# Single swaps in a nanobody against 60S ribosomal protein L27

The target is 60S ribosomal protein L27 from fabids.

Target sequence: MVKFLKPNKAVVMLQGRFAGRKAVIIRSFDEGTRDRPYGHCLVAGISKYPSKVIRKDSAKKTAKKSRVKAFIKLVNYTHVMPTRYTLDVDLKEVVTPDVLVSKDKKVTAAKETKKRLEERFKSGKNRWFFSKLRF

Starting nanobody, numbered sequentially along the chain: EVQLVESGGGLVQPGGSLTLSCAASGSNYRLAVDAWYRQAPGKKRELVAGILDKDQQFYMDSVKGRFTISRDNAKNSVYLQMNSLRAEDTAVYYCTALISNPKDDDLLFYWGQGTLVTVSS

Co-folded model of the target and the binder:
Amino acid sequence: MVKFLKPNKAVVMLQGRFAGRKAVIIRSFDEGTRDRPYGHCLVAGISKYPSKVIRKDSAKKTAKKSRVKAFIKLVNYTHVMPTRYTLDVDLKEVVTPDVLVSKDKKVTAAKETKKRLEERFKSGKNRWFFSKLRF
Amino acid sequence: EVQLVESGGGLVQPGGSLTLSCAASGSNYRLAVDAWYRQAPGKKRELVAGILDKDQQFYMDSVKGRFTISRDNAKNSVYLQMNSLRAEDTAVYYCTALISNPKDDDLLFYWGQGTLVTVSS
């Protein structure tokens, strides 16, 4: 079992169009599946990060800056790097492997994922997760 | 075009030490995320250590306390100091890097060709 690639672990994507983006593991498949006979995981991540919000921003400006765009993906274990951070936004019931094969379910899952991530960002928690990787 | 070149592998006795180096060719790139992977014969490739922010390193449990990853951004180089080596550490070690072009924010992912480390009693 791979201890550092478990649900709620925050990871950084290493490959693909989302390279450098932060994501959270929703479900892990250490022994693989029939279709993917290798260690892989289901992740939800941030494709567009929210902007910094300051106290003097209006409610309208705060809402615009707080927008998040999310992605959902199955990822090989060698294509993510785990971090010391966790993110306990409850996405298990919304983000399942079968939503990726159904357009209607994928759209629904993406909308709910975006909503829950935006709510977490507005709470002020998990600030590292909602910031671009710096280097 | 960027290439990652590993060096420092070789034969070492148990308890010994090696320093692996990984240099990125190209003068205009900065290392964003760096990792070392290893693959022993007949085994799956595994993440050994990673470095993504100046203060954030990751180590697999079996190497924690023995291996240290470090980065020198001025030289575009990443290092893996391996101490107290065990036979189980025998593998081909691969450097990987997510590299930023300083002229834009695009990140590109690269693998090195690998360097063999043999820990033999």

All structures and binding outcomes here are computational estimates, and none has been measured.

## 1. L to T at position 52

Swapping L to T at position 52, in CDR2, decreases predicted affinity relative to the starting design. Leucine rests against target W128 and L133, whereas threonine meets W128 and T83, leaving L133 to binder D53. Binder Q56 also loses its hydrogen bond to the target R84 backbone. A larger nonpolar side chain probably suits this hydrophobic patch better.

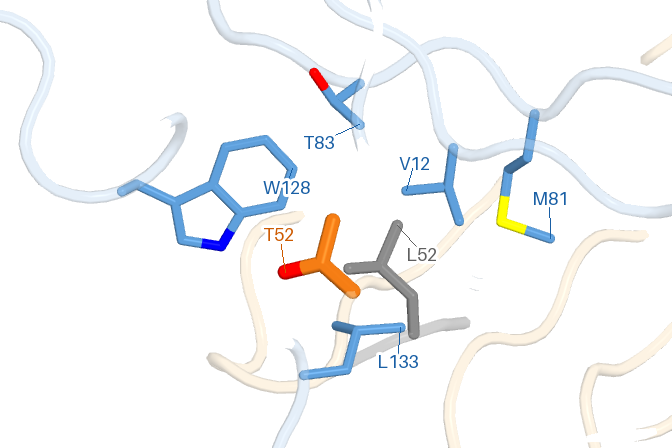
L to T at position 52, with the old side chain gray, the new one orange, and target M81, T83, W128 and L133 blue. These views use one predicted model apiece and draw its polar contacts as dashes; only those that persist from model to model count as bonds in the text.

## 2. G to L at position 50

With G to L at position 50, in CDR2, the modelled interface deteriorates sharply. Glycine only grazes target M81, and the leucine candidate cannot be placed reliably on the target. There may be no room here for a bulky side chain.

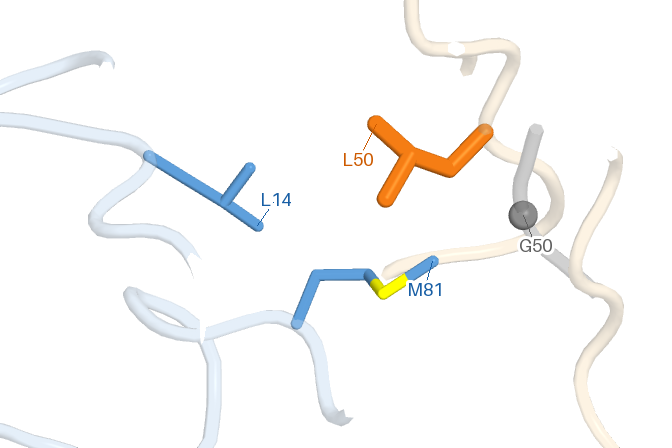
G to L at position 50, with target L14 and M81.

## 3. Q to V at position 56

Swapping Q to V at position 56, in CDR2, greatly increases predicted affinity, and this candidate becomes the incumbent. Glutamine lies against target T83, R84 and Y85 and hydrogen-bonds to the R84 backbone, while valine merely brushes R84.

The gains appear elsewhere: binder D55 forms a salt bridge with target R84, and binder V33 reaches target V12 and F135. Meanwhile, binder R30 leaves target F135 and binder Y37 leaves target T78. The shorter side chain may let its neighbors settle into a more favorable arrangement.

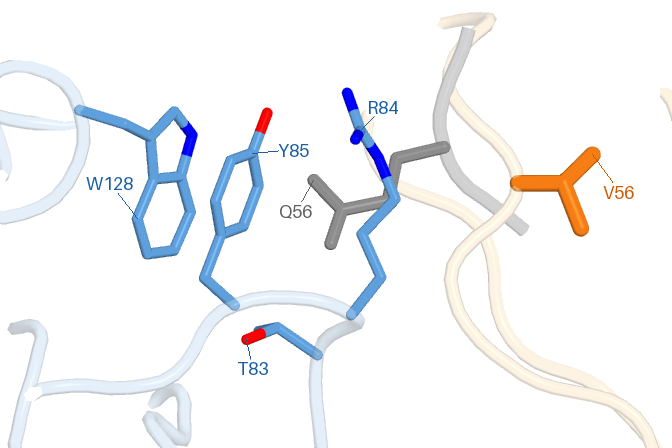
Q to V at position 56, with target T83, R84, Y85 and W128.

## 4. D to S at position 53

The swap of D to S at position 53, in CDR2, markedly decreases predicted affinity. Neither residue touches the target consistently. Binder V33 loses target V12 and F135, and binder L98 loses target L14, although binder R30 and S100 pick up F135. The effect seems indirect, perhaps because aspartate helps shape the loop.

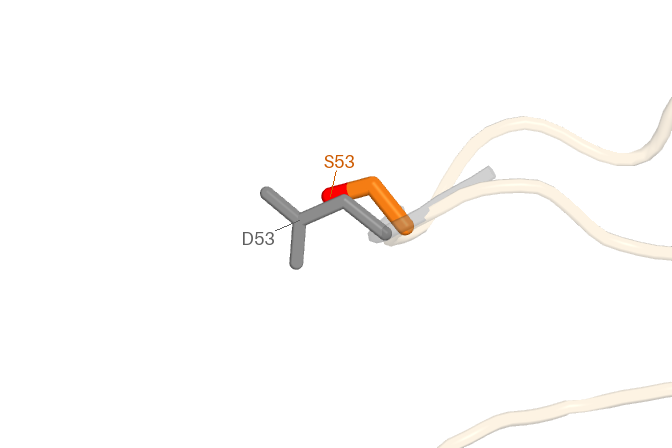
D to S at position 53, with no target residue near enough to draw.

## 5. F to E at position 58

Changing F to E at position 58, in CDR2, makes the modelled interface deteriorate severely. The aromatic ring sits against target F4 and P82; glutamate instead contacts T83 and R84 and hydrogen-bonds to the R84 backbone. Binder D55 loses its salt bridge to that arginine. The new polar contact apparently cannot repay the loss of hydrophobic packing and charge pairing.

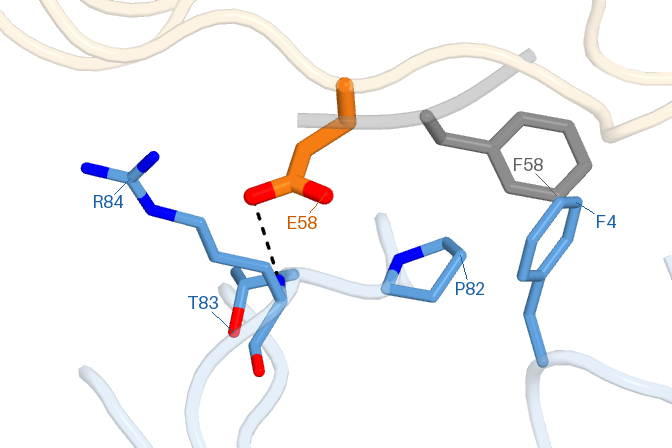
F to E at position 58, with target F4, P82, T83 and R84.

## 6. L to D at position 98

With L to D at position 98, in CDR3, predicted affinity decreases steeply. The incumbent's leucine contacts target L14, while the aspartate candidate has no dependable placement. Burying a charge against this nonpolar surface is probably costly.

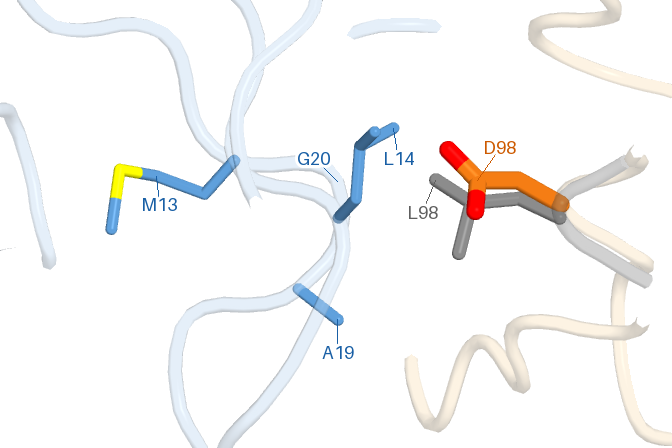
L to D at position 98, laid onto the incumbent's pose, with target M13, L14, A19 and G20.

## 7. L to K at position 107

Swapping L to K at position 107, in CDR3, improves the modelled interface, and K107 joins V56 in the incumbent. Both side chains contact target A19 and F135. In addition, binder L98 now reaches those same residues, and binder R30 returns to F135. Lysine's hydrocarbon stem plausibly stands in for leucine. Its charge might also suit the target's C-terminus at F135, though no salt bridge is seen there.

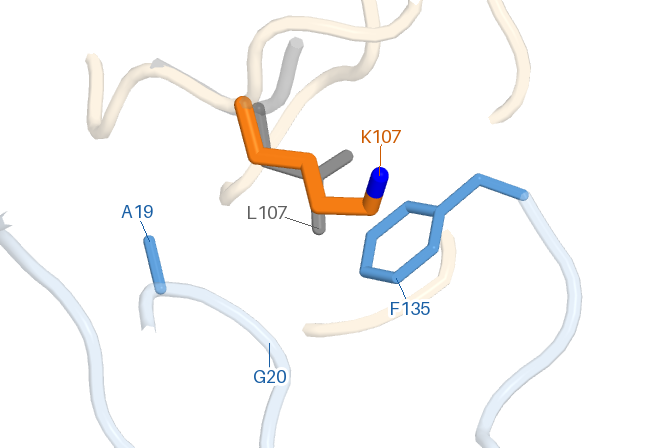
L to K at position 107, with target A19, G20 and F135.

## 8. A to I at position 32

The swap of A to I at position 32, in CDR1, leaves predicted affinity essentially unchanged. Either residue touches target F135, and the extra bulk finds no new partner. The incumbent keeps alanine.

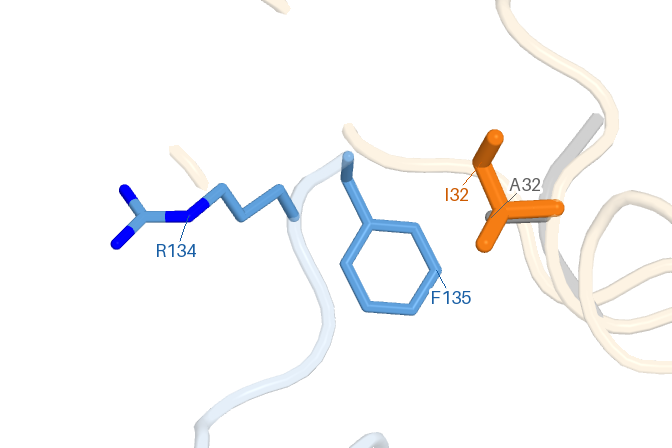
A to I at position 32, with target R134 and F135.

## 9. Q to I at position 57

With Q to I at position 57, in CDR2, the modelled interface deteriorates substantially. Glutamine lies against target M81 and T83 and hydrogen-bonds to the R84 backbone. Isoleucine keeps that packing but bonds to R84 through its own backbone, and binder L52 loses target V12 and M81. The branched, nonpolar side chain cannot supply glutamine's amide and may disturb nearby packing.

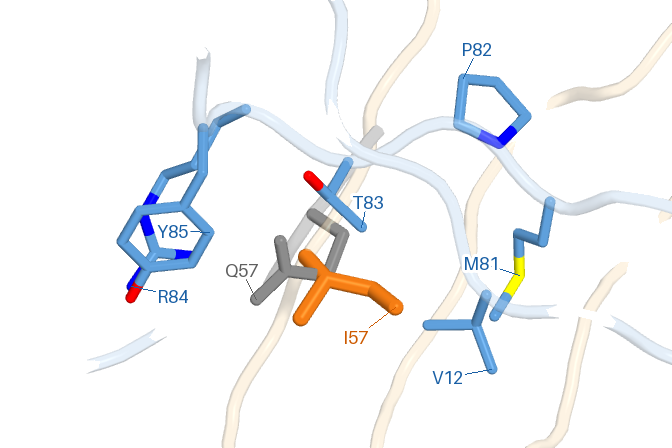
Q to I at position 57, with target V12, M81, T83 and R84.

## 10. K to D at position 54

Changing K to D at position 54, in CDR2, decreases predicted affinity. Lysine has no lasting target contact, whereas aspartate hydrogen-bonds to target Y85 and rests against Y85 and W128. However, the nanobody shifts, and its L52 loses target V12, M81 and L133. Other binder residues take up M81 and L133, but seemingly do not make up for the displaced leucine.

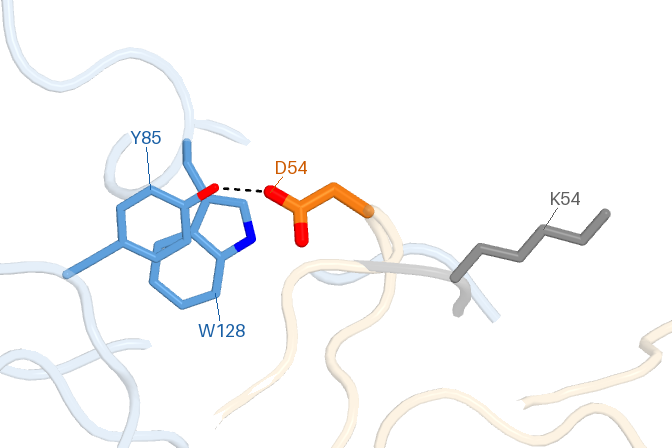
K to D at position 54, with the old binder laid onto the new pose beside target Y85 and W128.

## 11. I to F at position 51

The candidate carrying I to F at position 51, in CDR2, shows a large decrease in predicted affinity. Both residues only skim target M81. Binder L52 loses M81, while binder R30 gains a hydrogen bond to the target F135 backbone. These modest changes do not explain so large an effect.

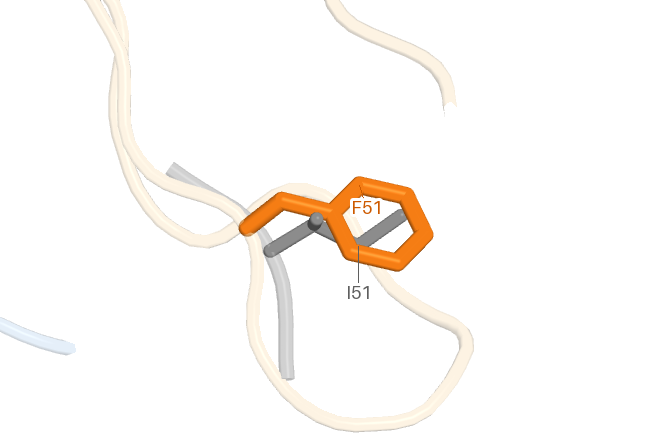
I to F at position 51, with no target residue close enough to show.

## 12. L to K at position 98

After a swap of L to K at position 98, the modelled interface deteriorates greatly. In the incumbent, this CDR3 leucine spans target L14, A19 and F135; lysine retains only F135. Binder R30 and K107 also lose target F135, and K107 loses target A19. As with aspartate, a charged residue appears poorly suited to this site.

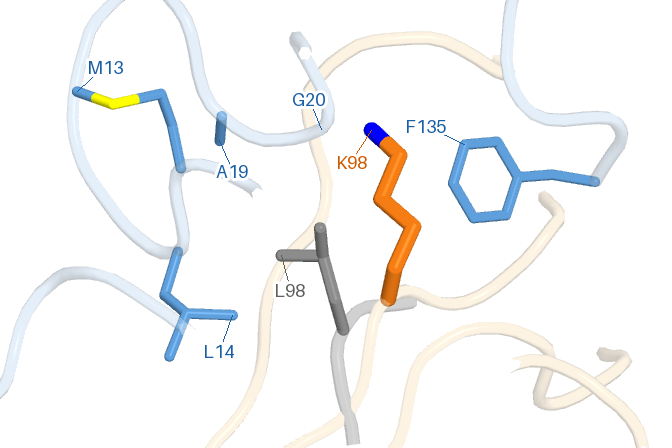
L to K at position 98, with target L14, A19 and F135.

## 13. L to T at position 98

Swapping L to T at position 98 strongly decreases predicted affinity. Threonine keeps target F135 but gives up L14 and A19. New contacts from binder Y37 to target T78 and from binder F109 to target Q15 do not compensate. Since threonine is uncharged, the site probably needs leucine's reach and hydrophobicity as well as its neutrality.

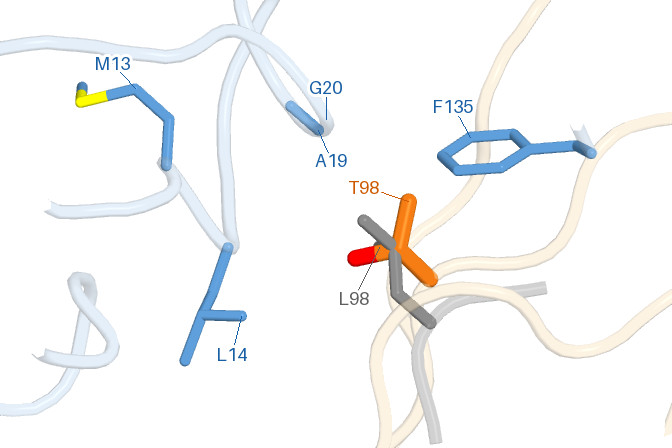
L to T at position 98, with target L14, A19 and F135.

## 14. Q to T at position 57

With Q to T at position 57, the modelled interface deteriorates. Threonine only grazes target R84, forfeiting glutamine's hydrogen bond and its packing against M81 and T83. Binder L52 loses target M81 and L133, and the salt bridge from binder D55 breaks. Although polar, threonine is probably too short to do glutamine's job.

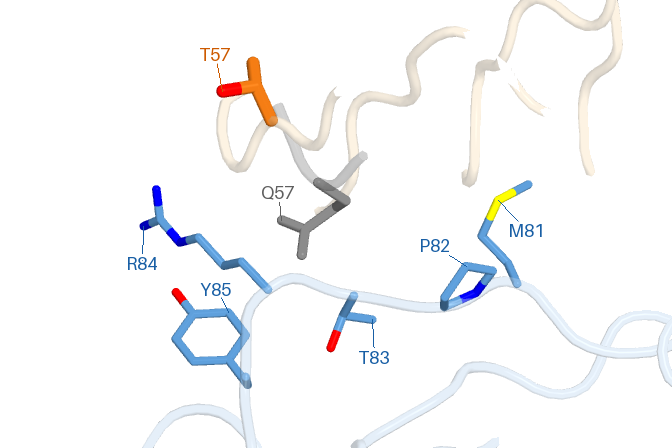
Q to T at position 57, with target M81, T83 and R84.

## 15. Q to Y at position 57

Changing Q to Y at position 57 sharply decreases predicted affinity. Tyrosine keeps target M81 and T83 and adds P82, but lacks the hydrogen bond to the R84 backbone. Together with isoleucine and threonine, it suggests that glutamine's combination of length, flexibility and an amide is hard to replace.

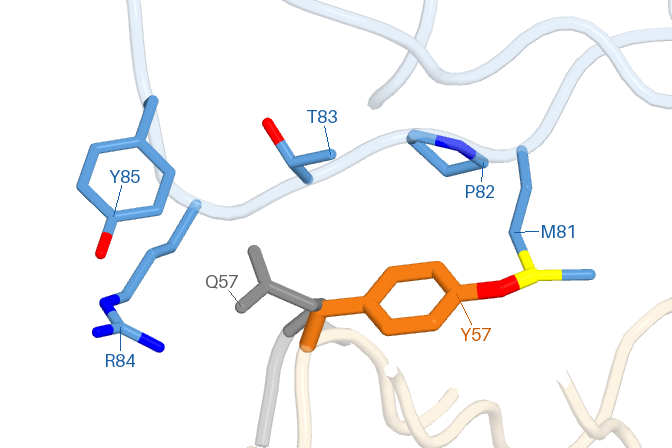
Q to Y at position 57, with target M81, P82, T83 and R84.

## 16. F to M at position 58

With F to M at position 58, predicted affinity holds about steady, and the incumbent stays. Methionine preserves contact with target F4 but not P82. Its tolerance, in contrast to glutamate, suggests that hydrophobic character matters more here than an aromatic ring.

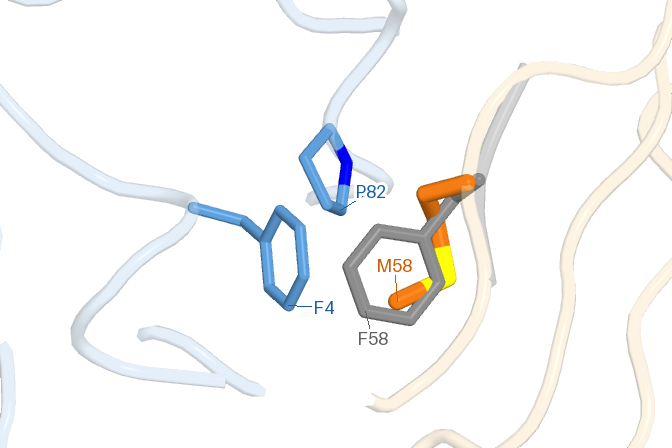
F to M at position 58, with target F4 and P82.

## Final design and what the predictions favor

The best design carries Q to V at position 56 and L to K at position 107. Its interface is modelled with confidence, and its predicted affinity is far above that of the start.

Final sequence: EVQLVESGGGLVQPGGSLTLSCAASGSNYRLAVDAWYRQAPGKKRELVAGILDKDVQFYMDSVKGRFTISRDNAKNSVYLQMNSLRAEDTAVYYCTALISNPKDDDKLFYWGQGTLVTVSS

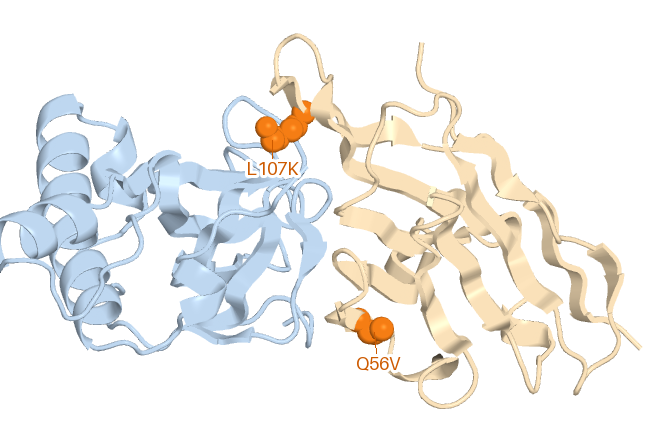
The final complex, with the target pale blue, the binder pale orange and the swapped side chains V56 and K107 as orange spheres.

The predictions favor nonpolar packing supported by well-placed polar groups. In CDR3, leucine at 98 covers target L14, A19 and F135, with lysine at 107 alongside. In CDR2, they favor leucine at 52 against target V12, M81 and L133, and a sizeable hydrophobic residue at 58 against target F4. Around target R84, they favor glutamine at 57 bonding to the backbone, aspartate at 55 pairing with the charge, and a compact valine between them.

The predictions disfavor charged or small polar residues at 98, added bulk at 50 or 51, glutamate at 58, and every tested replacement at 57. Binder D53 and K54 are also best retained, despite making no steady target contact. New contacts at a swapped residue should be weighed against what its neighbors lose, particularly the packing of binder L52 and L98.